The surface our binder covers is a patch of helices and loops on a DNA primase from Hyphomicrobiales. The helices supply mostly aromatic and aliphatic side chains, and the loops beside them add prolines and charged residues.

Here is the target, which may be a single domain of the protein: MKRRRINFERVASAALAAAPSIVSRWLPDGRREGVEWVARNPKRGDRRHGSLKINLSTGKWADFATGDGGRDLVALAAFLFDLKQPEAAEKVAGMLGVMAYDD

And here is the nanobody we start from: EVQLVESGGGLVQPGRSLTLSCAASGFRLFLYWMGWYRQAPGKQRELVAAIFIRGTIYADSVKGRFTISRDNAKNSIYLQMNSLRPEDTALYYCARFDPFSLTGEYDVWGQGTQVTVSS

In silico complex, binder last:
Amino acid sequence: MKRRRINFERVASAALAAAPSIVSRWLPDGRREGVEWVARNPKRGDRRHGSLKINLSTGKWADFATGDGGRDLVALAAFLFDLKQPEAAEKVAGMLGVMAYDD
Amino acid sequence: EVQLVESGGGLVQPGRSLTLSCAASGFRLFLYWMGWYRQAPGKQRELVAAIFIRGTIYADSVKGRFTISRDNAKNSIYLQMNSLRPEDTALYYCARFDPFSLTGEYDVWGQGTQVTVSS
Repeated sequence: MKRRRINFERVASAALAAAPSIVSRWLPDGRREGVEWVARNPKRGDRRHGSLKINLSTGKWADFATGDGGRDLVALAAFLFDLKQPEAAEKVAGMLGVMAYDD
Repeated sequence: EVQLVESGGGLVQPGRSLTLSCAASGFRLFLYWMGWYRQAPGKQRELVAAIFIRGTIYADSVKGRFTISRDNAKNSIYLQMNSLRPEDTALYYCARFDPFSLTGEYDVWGQGTQVTVSS
């Protein structure tokens, strides 16, 4: 039996098309600053300044206080919710009503 | 098994205070949005308060009187209800928000705890 392959690009592209809705749902205490969503990193302690930034045009994100980062919103989901990349892709695909797998 | 169990309801006089508790099992509560809802007889269920990792939301009718909080060590959330009024009488539910639902659905609910405010 062949292992099914996740089409990460399809899922990430679908997520990017809905990026403002998605990031505001996952990080509701953030705010839009130009092309970025700026929020506190929820996995850190009681820091009041937003160190987590997500580019809403590219989906790339980074936490400038810790050095964590990723290239798309699937990676962001994996980071925020303690998921492995394949699991995050499945969750995001289900959220958006897109197929995660080829075949 | 994922579960939410509410406690702390009861009968109290107007103007008094009550603390509701919600203990979670089977998941790490701090990774999720959590909320308190209430339903009075003959009324629709309504949001009372919600807590996400770093912020809170309150219904206008309870703002300034109720406080939602979280204790990660006890894997629990609380609702501190001050200056209680008869219109706060309801069955209070604890719920977990599904972060991957675009419709804002909650995927786990407790059984509820009754709060009755009367003279």

Numbering runs sequentially along each chain, without an antibody scheme. Every structure and effect we discuss comes from prediction, and real binding may differ.

At the outset, the nanobody's CDR3 sets Phe100 among the target's Trp26, Ala77, Phe81, Leu83, Lys91 and Met95. Its neighbors Pro99 and Ser101 make backbone hydrogen bonds to target Trp26 and Arg25, and Leu102 rests on target Met95. In CDR1, Arg28 forms a salt bridge with target Asp82, and in CDR2, Arg54 lies against target Asp29. All swaps are in the binder, and each variant is compared with the parent sequence, meaning the best design so far.

We begin in CDR2 with Ile53Trp, where the isoleucine only grazes target Pro42. The swap is computed to be favorable, and it enters the parent sequence. Tryptophan lies against the target's Leu27 and Pro42, probably because its broad ring spans a gap that isoleucine leaves open.

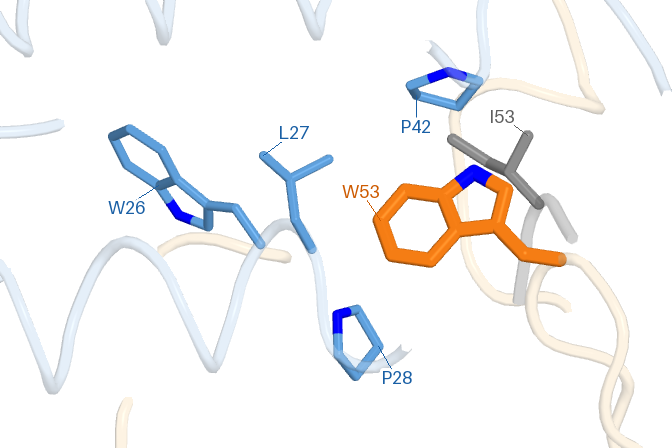
Ile53Trp, with the old side chain in gray, the new one in orange, and the target's Trp26, Leu27, Pro28 and Pro42 in blue. These views use one predicted model apiece and draw its polar contacts as dashes; some don't hold up in repeat predictions, and the text doesn't count them.

Two positions along comes Gly55Gln, at a glycine with no lasting contact to the target. This is predicted to strengthen binding greatly, so we carry it forward. The glutamine hydrogen bonds to target Asp29 and leans on Pro42. Elsewhere, binder Phe52 gains contact with target Pro42 and Phe81, and binder Trp33 bonds to the backbone of target Trp26, though binder Arg28 loses its salt bridge. A side chain here seems to help the whole loop settle onto the target.

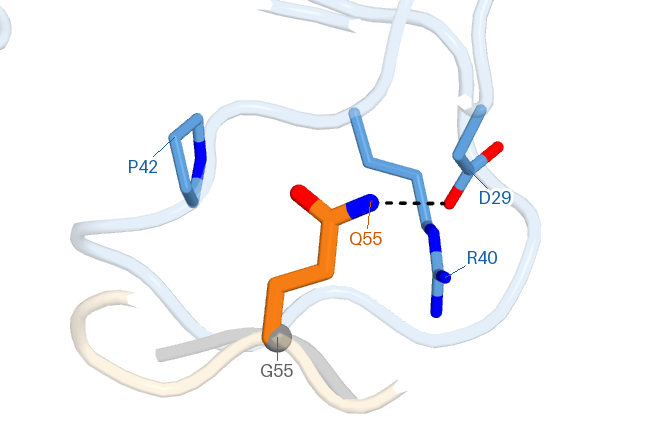
Gly55Gln near target Asp29, Arg40 and Pro42, with the old binder laid onto the new pose.

Now we combine Gln55Lys, Phe97Gln, Pro99Val and Gly104Leu. Gln55 has the contacts we just saw, Phe97 rests on target Arg25, Gly104 skims that same arginine, and Pro99 meets target Trp26 and Phe81. Together the swaps are computed to be favorable, and all four join the parent sequence.

Lys55 moves onto target Pro28, Gln97 hydrogen bonds to target Arg25, Val99 keeps the proline's contacts, and Leu104 stays marginal. The binder's Arg28 salt bridge returns, and its Leu31 and Phe52 reach target Phe81 and Trp26 respectively, while its Trp33 and Trp53 each give up a hydrogen bond. The new bond to Arg25 may help, but we cannot credit any one swap.

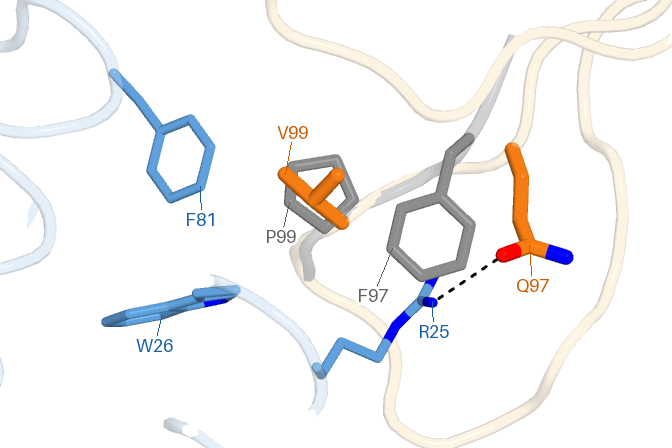
Pro99Val and Phe97Gln beside target Arg25, Trp26 and Phe81.

Val99Ser changes a residue that bonds through the backbone to target Trp26 and sits against Phe81. It is predicted to weaken binding sharply. Serine keeps both contacts, but binder Phe52 leaves those two target rings, and binder Trp53 loses a hydrogen bond to the Trp26 backbone. A compact nonpolar residue at 99 may help seat CDR2 on this greasy patch.

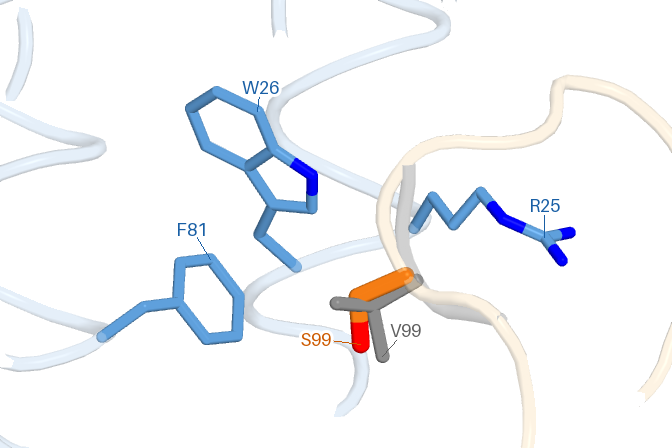
Val99Ser with target Arg25, Trp26 and Phe81.

With Thr56Ile we alter a CDR2 residue that has no regular partner on the target. Predicted binding is essentially unchanged, and the parent sequence keeps threonine. Isoleucine finds no partner either, which presumably explains the indifference.

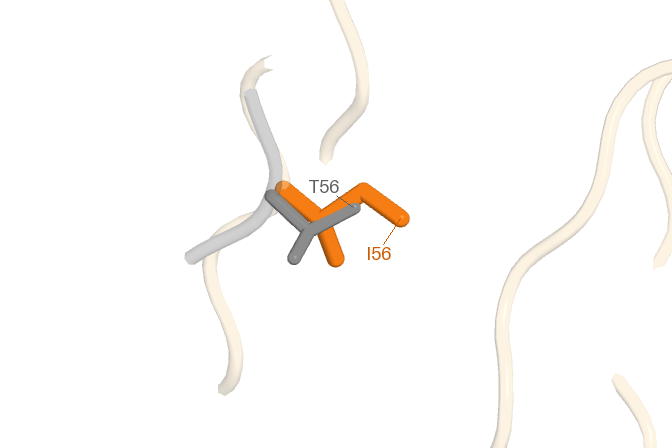
Thr56Ile, with no target residue near enough to draw.

The next variant carries Trp33Leu, Trp53Val, Asp98Gln and Val99Trp. In the parent, Trp33 covers target Pro28, and Trp53 bonds to the backbone of target Trp26 while touching Pro42, Leu80 and Phe81. Asp98 and Val99 make backbone bonds to target Arg25 and Trp26. The set is computed to be strongly unfavorable. No reliable placement of the binder emerges, so we have no new contacts to read. Shrinking two rings while crowding position 99 plausibly spoils the fit.

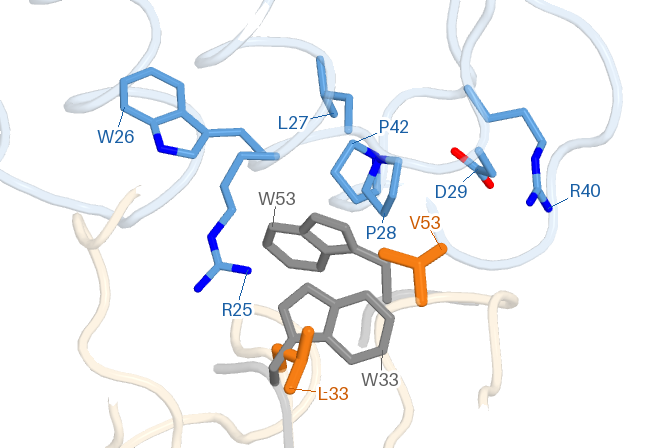
Trp53Val and Trp33Leu, with target residues including Trp26, Pro28 and Pro42.

Consider Gln97Leu, at the glutamine that hydrogen bonds to target Arg25. This swap is predicted to weaken binding greatly. Leucine merely brushes the arginine, and in CDR2, Phe52 parts from target Trp26 and Phe81 while Trp53 loses its backbone bond. Leucine offers Arg25 neither a polar group nor the flat face of the original phenylalanine, which may be why it suits this spot poorly.

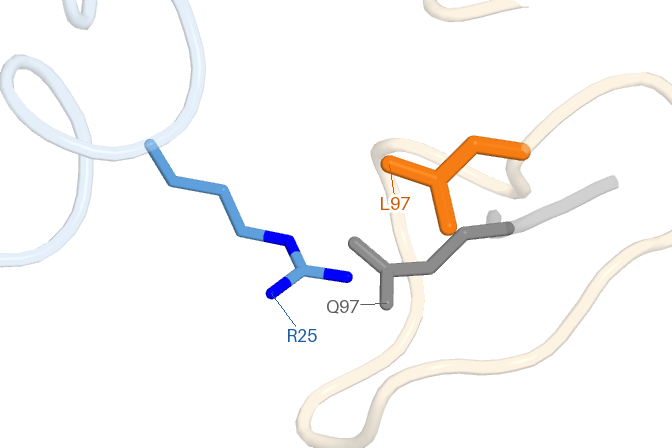
Gln97Leu next to target Arg25.

We turn to Phe52Gln, Lys55Phe, Val99Leu and Phe100Ser. On the target, Phe52 touches Trp26, Pro28 and Phe81, Lys55 touches Pro28, Val99 meets Trp26 and Phe81, and Phe100 fills the pocket between those rings and Met95. The combination is computed to be highly unfavorable. The binder shifts, with Gln52 retaining only target Pro28 and Phe55 lying on Pro28 and Asp29. Leu99 meets target Phe81 and Lys91, and Ser100 sits by Lys91 and Gly94, making a backbone bond to Met95. Losing the rings at 52 and 100 is a likely cause, though the swaps are not separated.

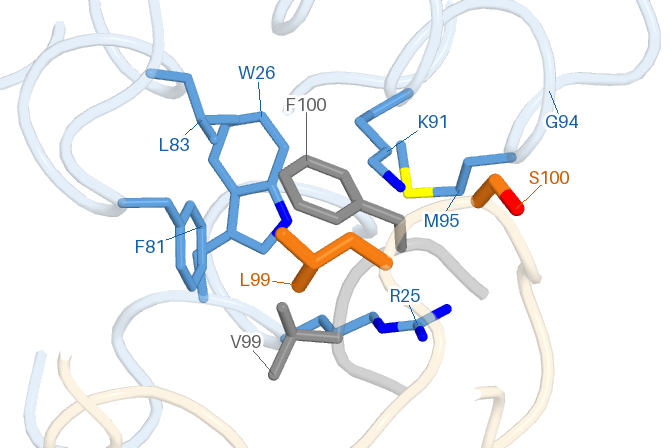
Phe100Ser and Val99Leu among target residues including Trp26, Phe81, Lys91, Gly94 and Met95.

Another variant brings together Phe52Glu, Val99Leu, Phe100Leu and Ser101Leu. The first three parent residues gather around target Trp26 and Phe81, and Ser101 makes a backbone bond to target Arg25. Binding is predicted to weaken severely. The binder cannot be placed with any certainty, perhaps because a charge now faces a nonpolar surface and leucine fills less of the pocket.

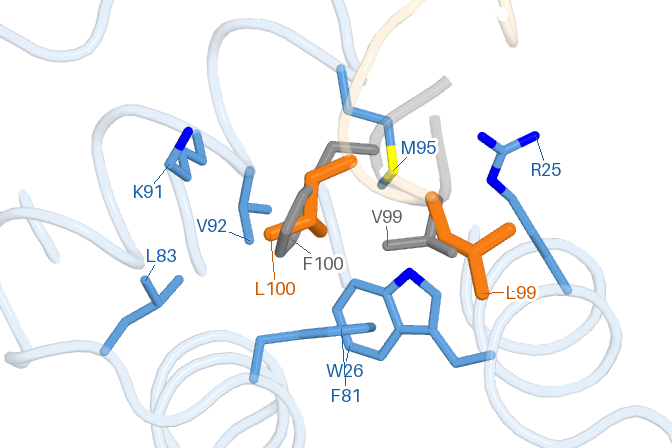
Phe100Leu and Val99Leu, with target residues including Trp26, Phe81, Leu83 and Met95.

What about Arg28Ala, Trp33Arg, Phe52Leu and Lys55Ser? Binder Arg28 pairs with target Asp82, close to the like charge of Lys43. The other three all touch target Pro28, with Phe52 also reaching Trp26 and Phe81. This variant is computed to be unfavorable. Ala28 and Arg33 hold no stable contact, Leu52 keeps only target Pro28, and Ser55 touches Pro28 and Asp29. The binder's Gln97 and Asp98 also lose their bonds to target Arg25, so the cost is probably spread over several sites.

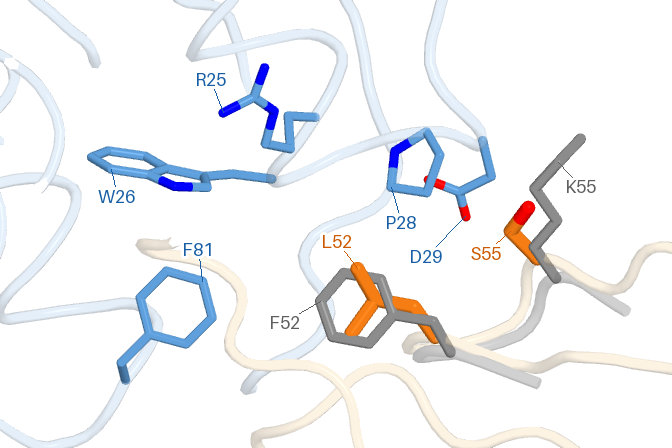
Phe52Leu and Lys55Ser facing target Arg25, Trp26, Pro28, Asp29 and Phe81.

Next are Arg28Leu, Leu31Trp, Phe100Val and Ser101Ile. The old residues supply, in order, the salt bridge to target Asp82, a contact with Phe81, the ring in the pocket and a backbone bond to Arg25. These swaps are predicted to weaken binding by a wide margin. No dependable pose results. Valine may be too short for the pocket, although the other changes could share the blame.

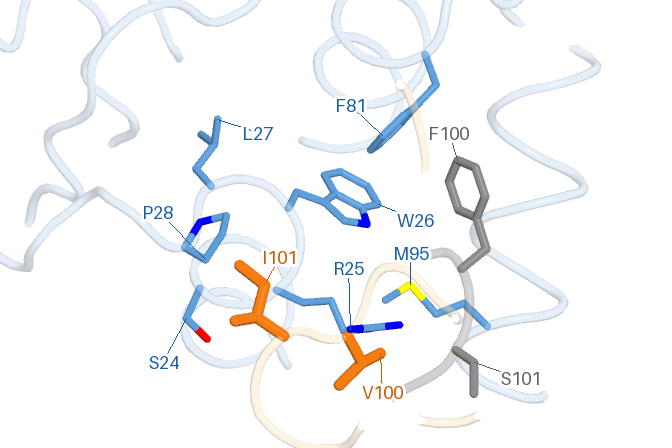
Phe100Val and Ser101Ile laid onto the earlier design's pose, near target residues including Arg25, Trp26, Phe81 and Met95.

Now take Trp53His, Arg54Gln, Lys55Arg and Leu102Tyr. Trp53 spans target Trp26, Pro42, Leu80 and Phe81, and Arg54 bonds to the backbone of target Gly45 near the like charge of Arg40. Lys55 and Leu102 rest on target Pro28 and Met95. The result is computed to be very unfavorable. His53 holds only target Pro42, and Gln54 hardly reaches Arg40. Arg55 bonds to the backbone of target Pro28, and Tyr102 keeps Met95 and adds a backbone bond to Arg25. Meanwhile binder Trp33 and Phe52 shed contacts, suggesting that the new bonds cannot repay the lost aromatic packing.

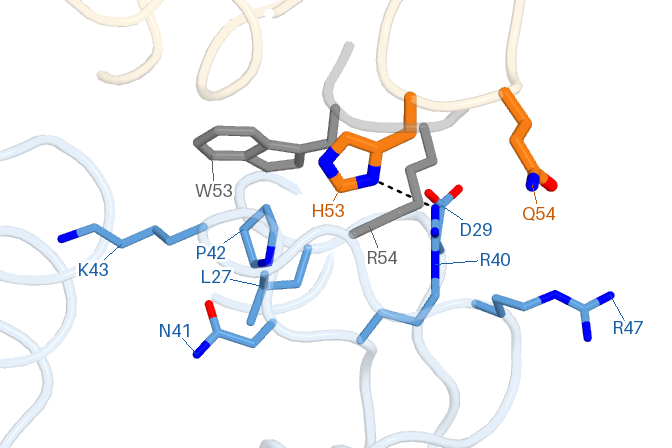
Trp53His and Arg54Gln by target residues including Leu27, Asp29, Arg40 and Pro42.

Phe52Ile replaces just the ring that lies among target Trp26, Pro28 and Phe81. On its own, it is predicted to weaken binding greatly. Isoleucine reaches only Pro28, and the neighboring binder Trp53 comes away from target Leu80 and Phe81. Being hydrophobic is apparently not enough here, and the reach and flatness of the ring seem to matter.

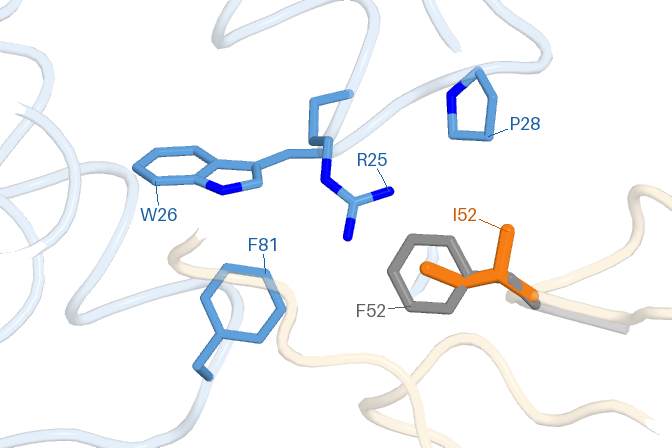
Phe52Ile with target Arg25, Trp26, Pro28 and Phe81.

Over in CDR1, Leu31Phe changes a residue that leans on target Phe81. The swap is computed to be roughly neutral, and leucine stays. Phenylalanine touches both Phe81 and Asp82 of the target, and binder Arg54 gains a bond to the backbone of target Arg44. The contacts do not explain why these additions bring no predicted benefit.

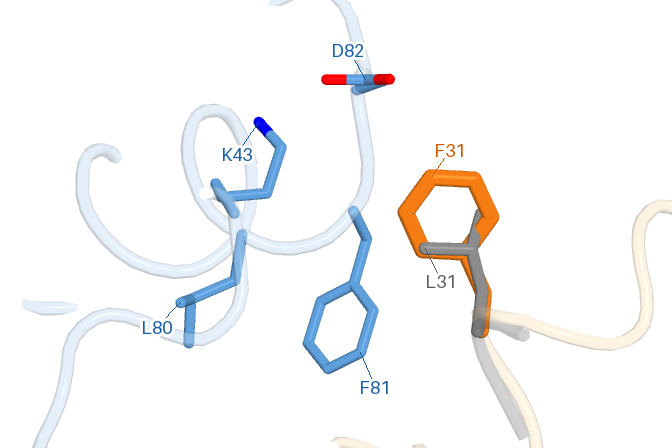
Leu31Phe alongside target Lys43, Leu80, Phe81 and Asp82.

Then we have Leu31Asp, Trp33Ala, Gln97Val and Phe100Met, at residues that respectively engage the target's Phe81, Pro28, Arg25 and nonpolar pocket. The prediction is that they weaken binding drastically. The binder's position is too uncertain to interpret, and disturbing so many footholds at once is the likely reason.

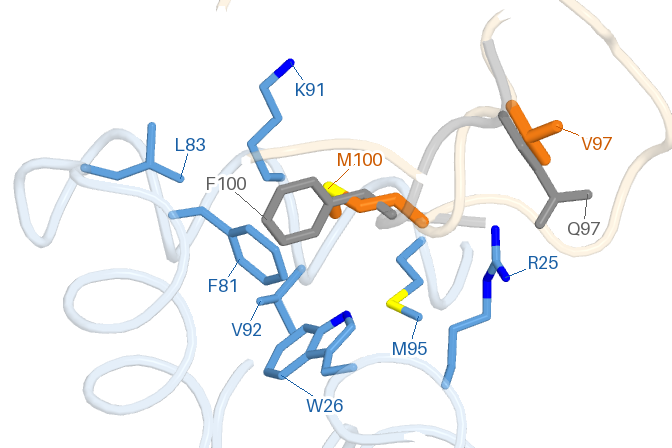
Phe100Met and Gln97Val laid onto the earlier design's pose, with target residues including Arg25, Trp26, Phe81 and Met95.

Arg28Thr exchanges the binder arginine that pairs with target Asp82 and sits near the positive Lys43. It is computed to be strongly unfavorable. Threonine has no consistent contact, binder Phe52 slips off target Trp26 and Phe81, and binder Trp53 loses its backbone bond while picking up target Asp29. The salt bridge may steady this pose. Still, the Gly55Gln variant improves while losing it, and the variant containing Arg28Ala suffers less, so its value probably depends on context.

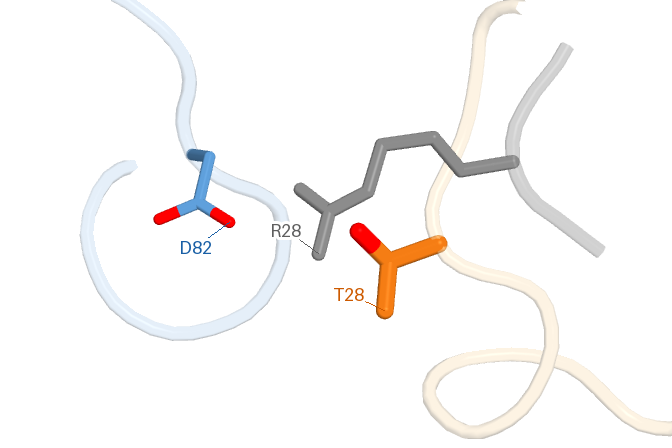
Arg28Thr near target Asp82.

The best design overall is therefore the third variant, which differs from the start by Ile53Trp, Gly55Lys, Phe97Gln, Pro99Val and Gly104Leu. Together these are predicted to strengthen binding greatly, and the interface is modelled with confidence.

Here is its sequence: EVQLVESGGGLVQPGRSLTLSCAASGFRLFLYWMGWYRQAPGKQRELVAAIFWRKTIYADSVKGRFTISRDNAKNSIYLQMNSLRPEDTALYYCARQDVFSLTLEYDVWGQGTQVTVSS

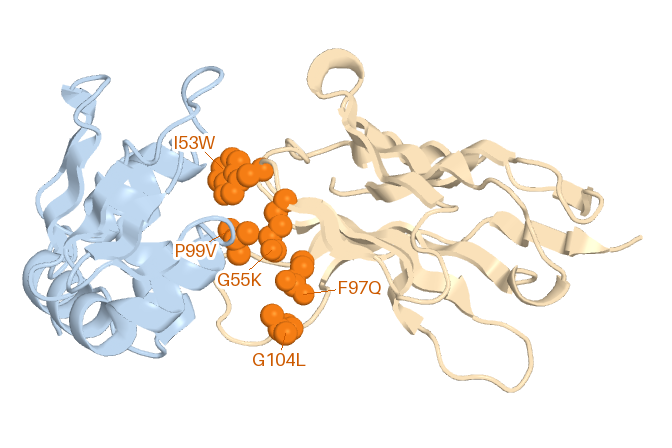
The whole final complex, with the target in pale blue, the binder in pale orange and the side chains that differ from the start as orange spheres.

So what does this target want? The predictions favor aromatic rings gathered around its Trp26 and Phe81. Single swaps support the binder's Phe52 and Trp53, while the case for Phe100 rests on its contacts and on combined swaps. They also favor a compact nonpolar residue at binder position 99, glutamine at 97 to bond with target Arg25, and arginine at 28 opposite target Asp82, with the backbone bonds from CDR3 to target Arg25 and Trp26 kept intact. At binder position 55, a side chain that reaches the target is preferred to glycine, and positions 31 and 56 each tolerate the single swap tried there.

What the predictions discourage is shrinking the central rings, putting serine at 99 or leucine at 97, and removing the arginine at 28. Several of these changes also unseat CDR2 from a different loop, so judge each swap by what happens across the whole interface.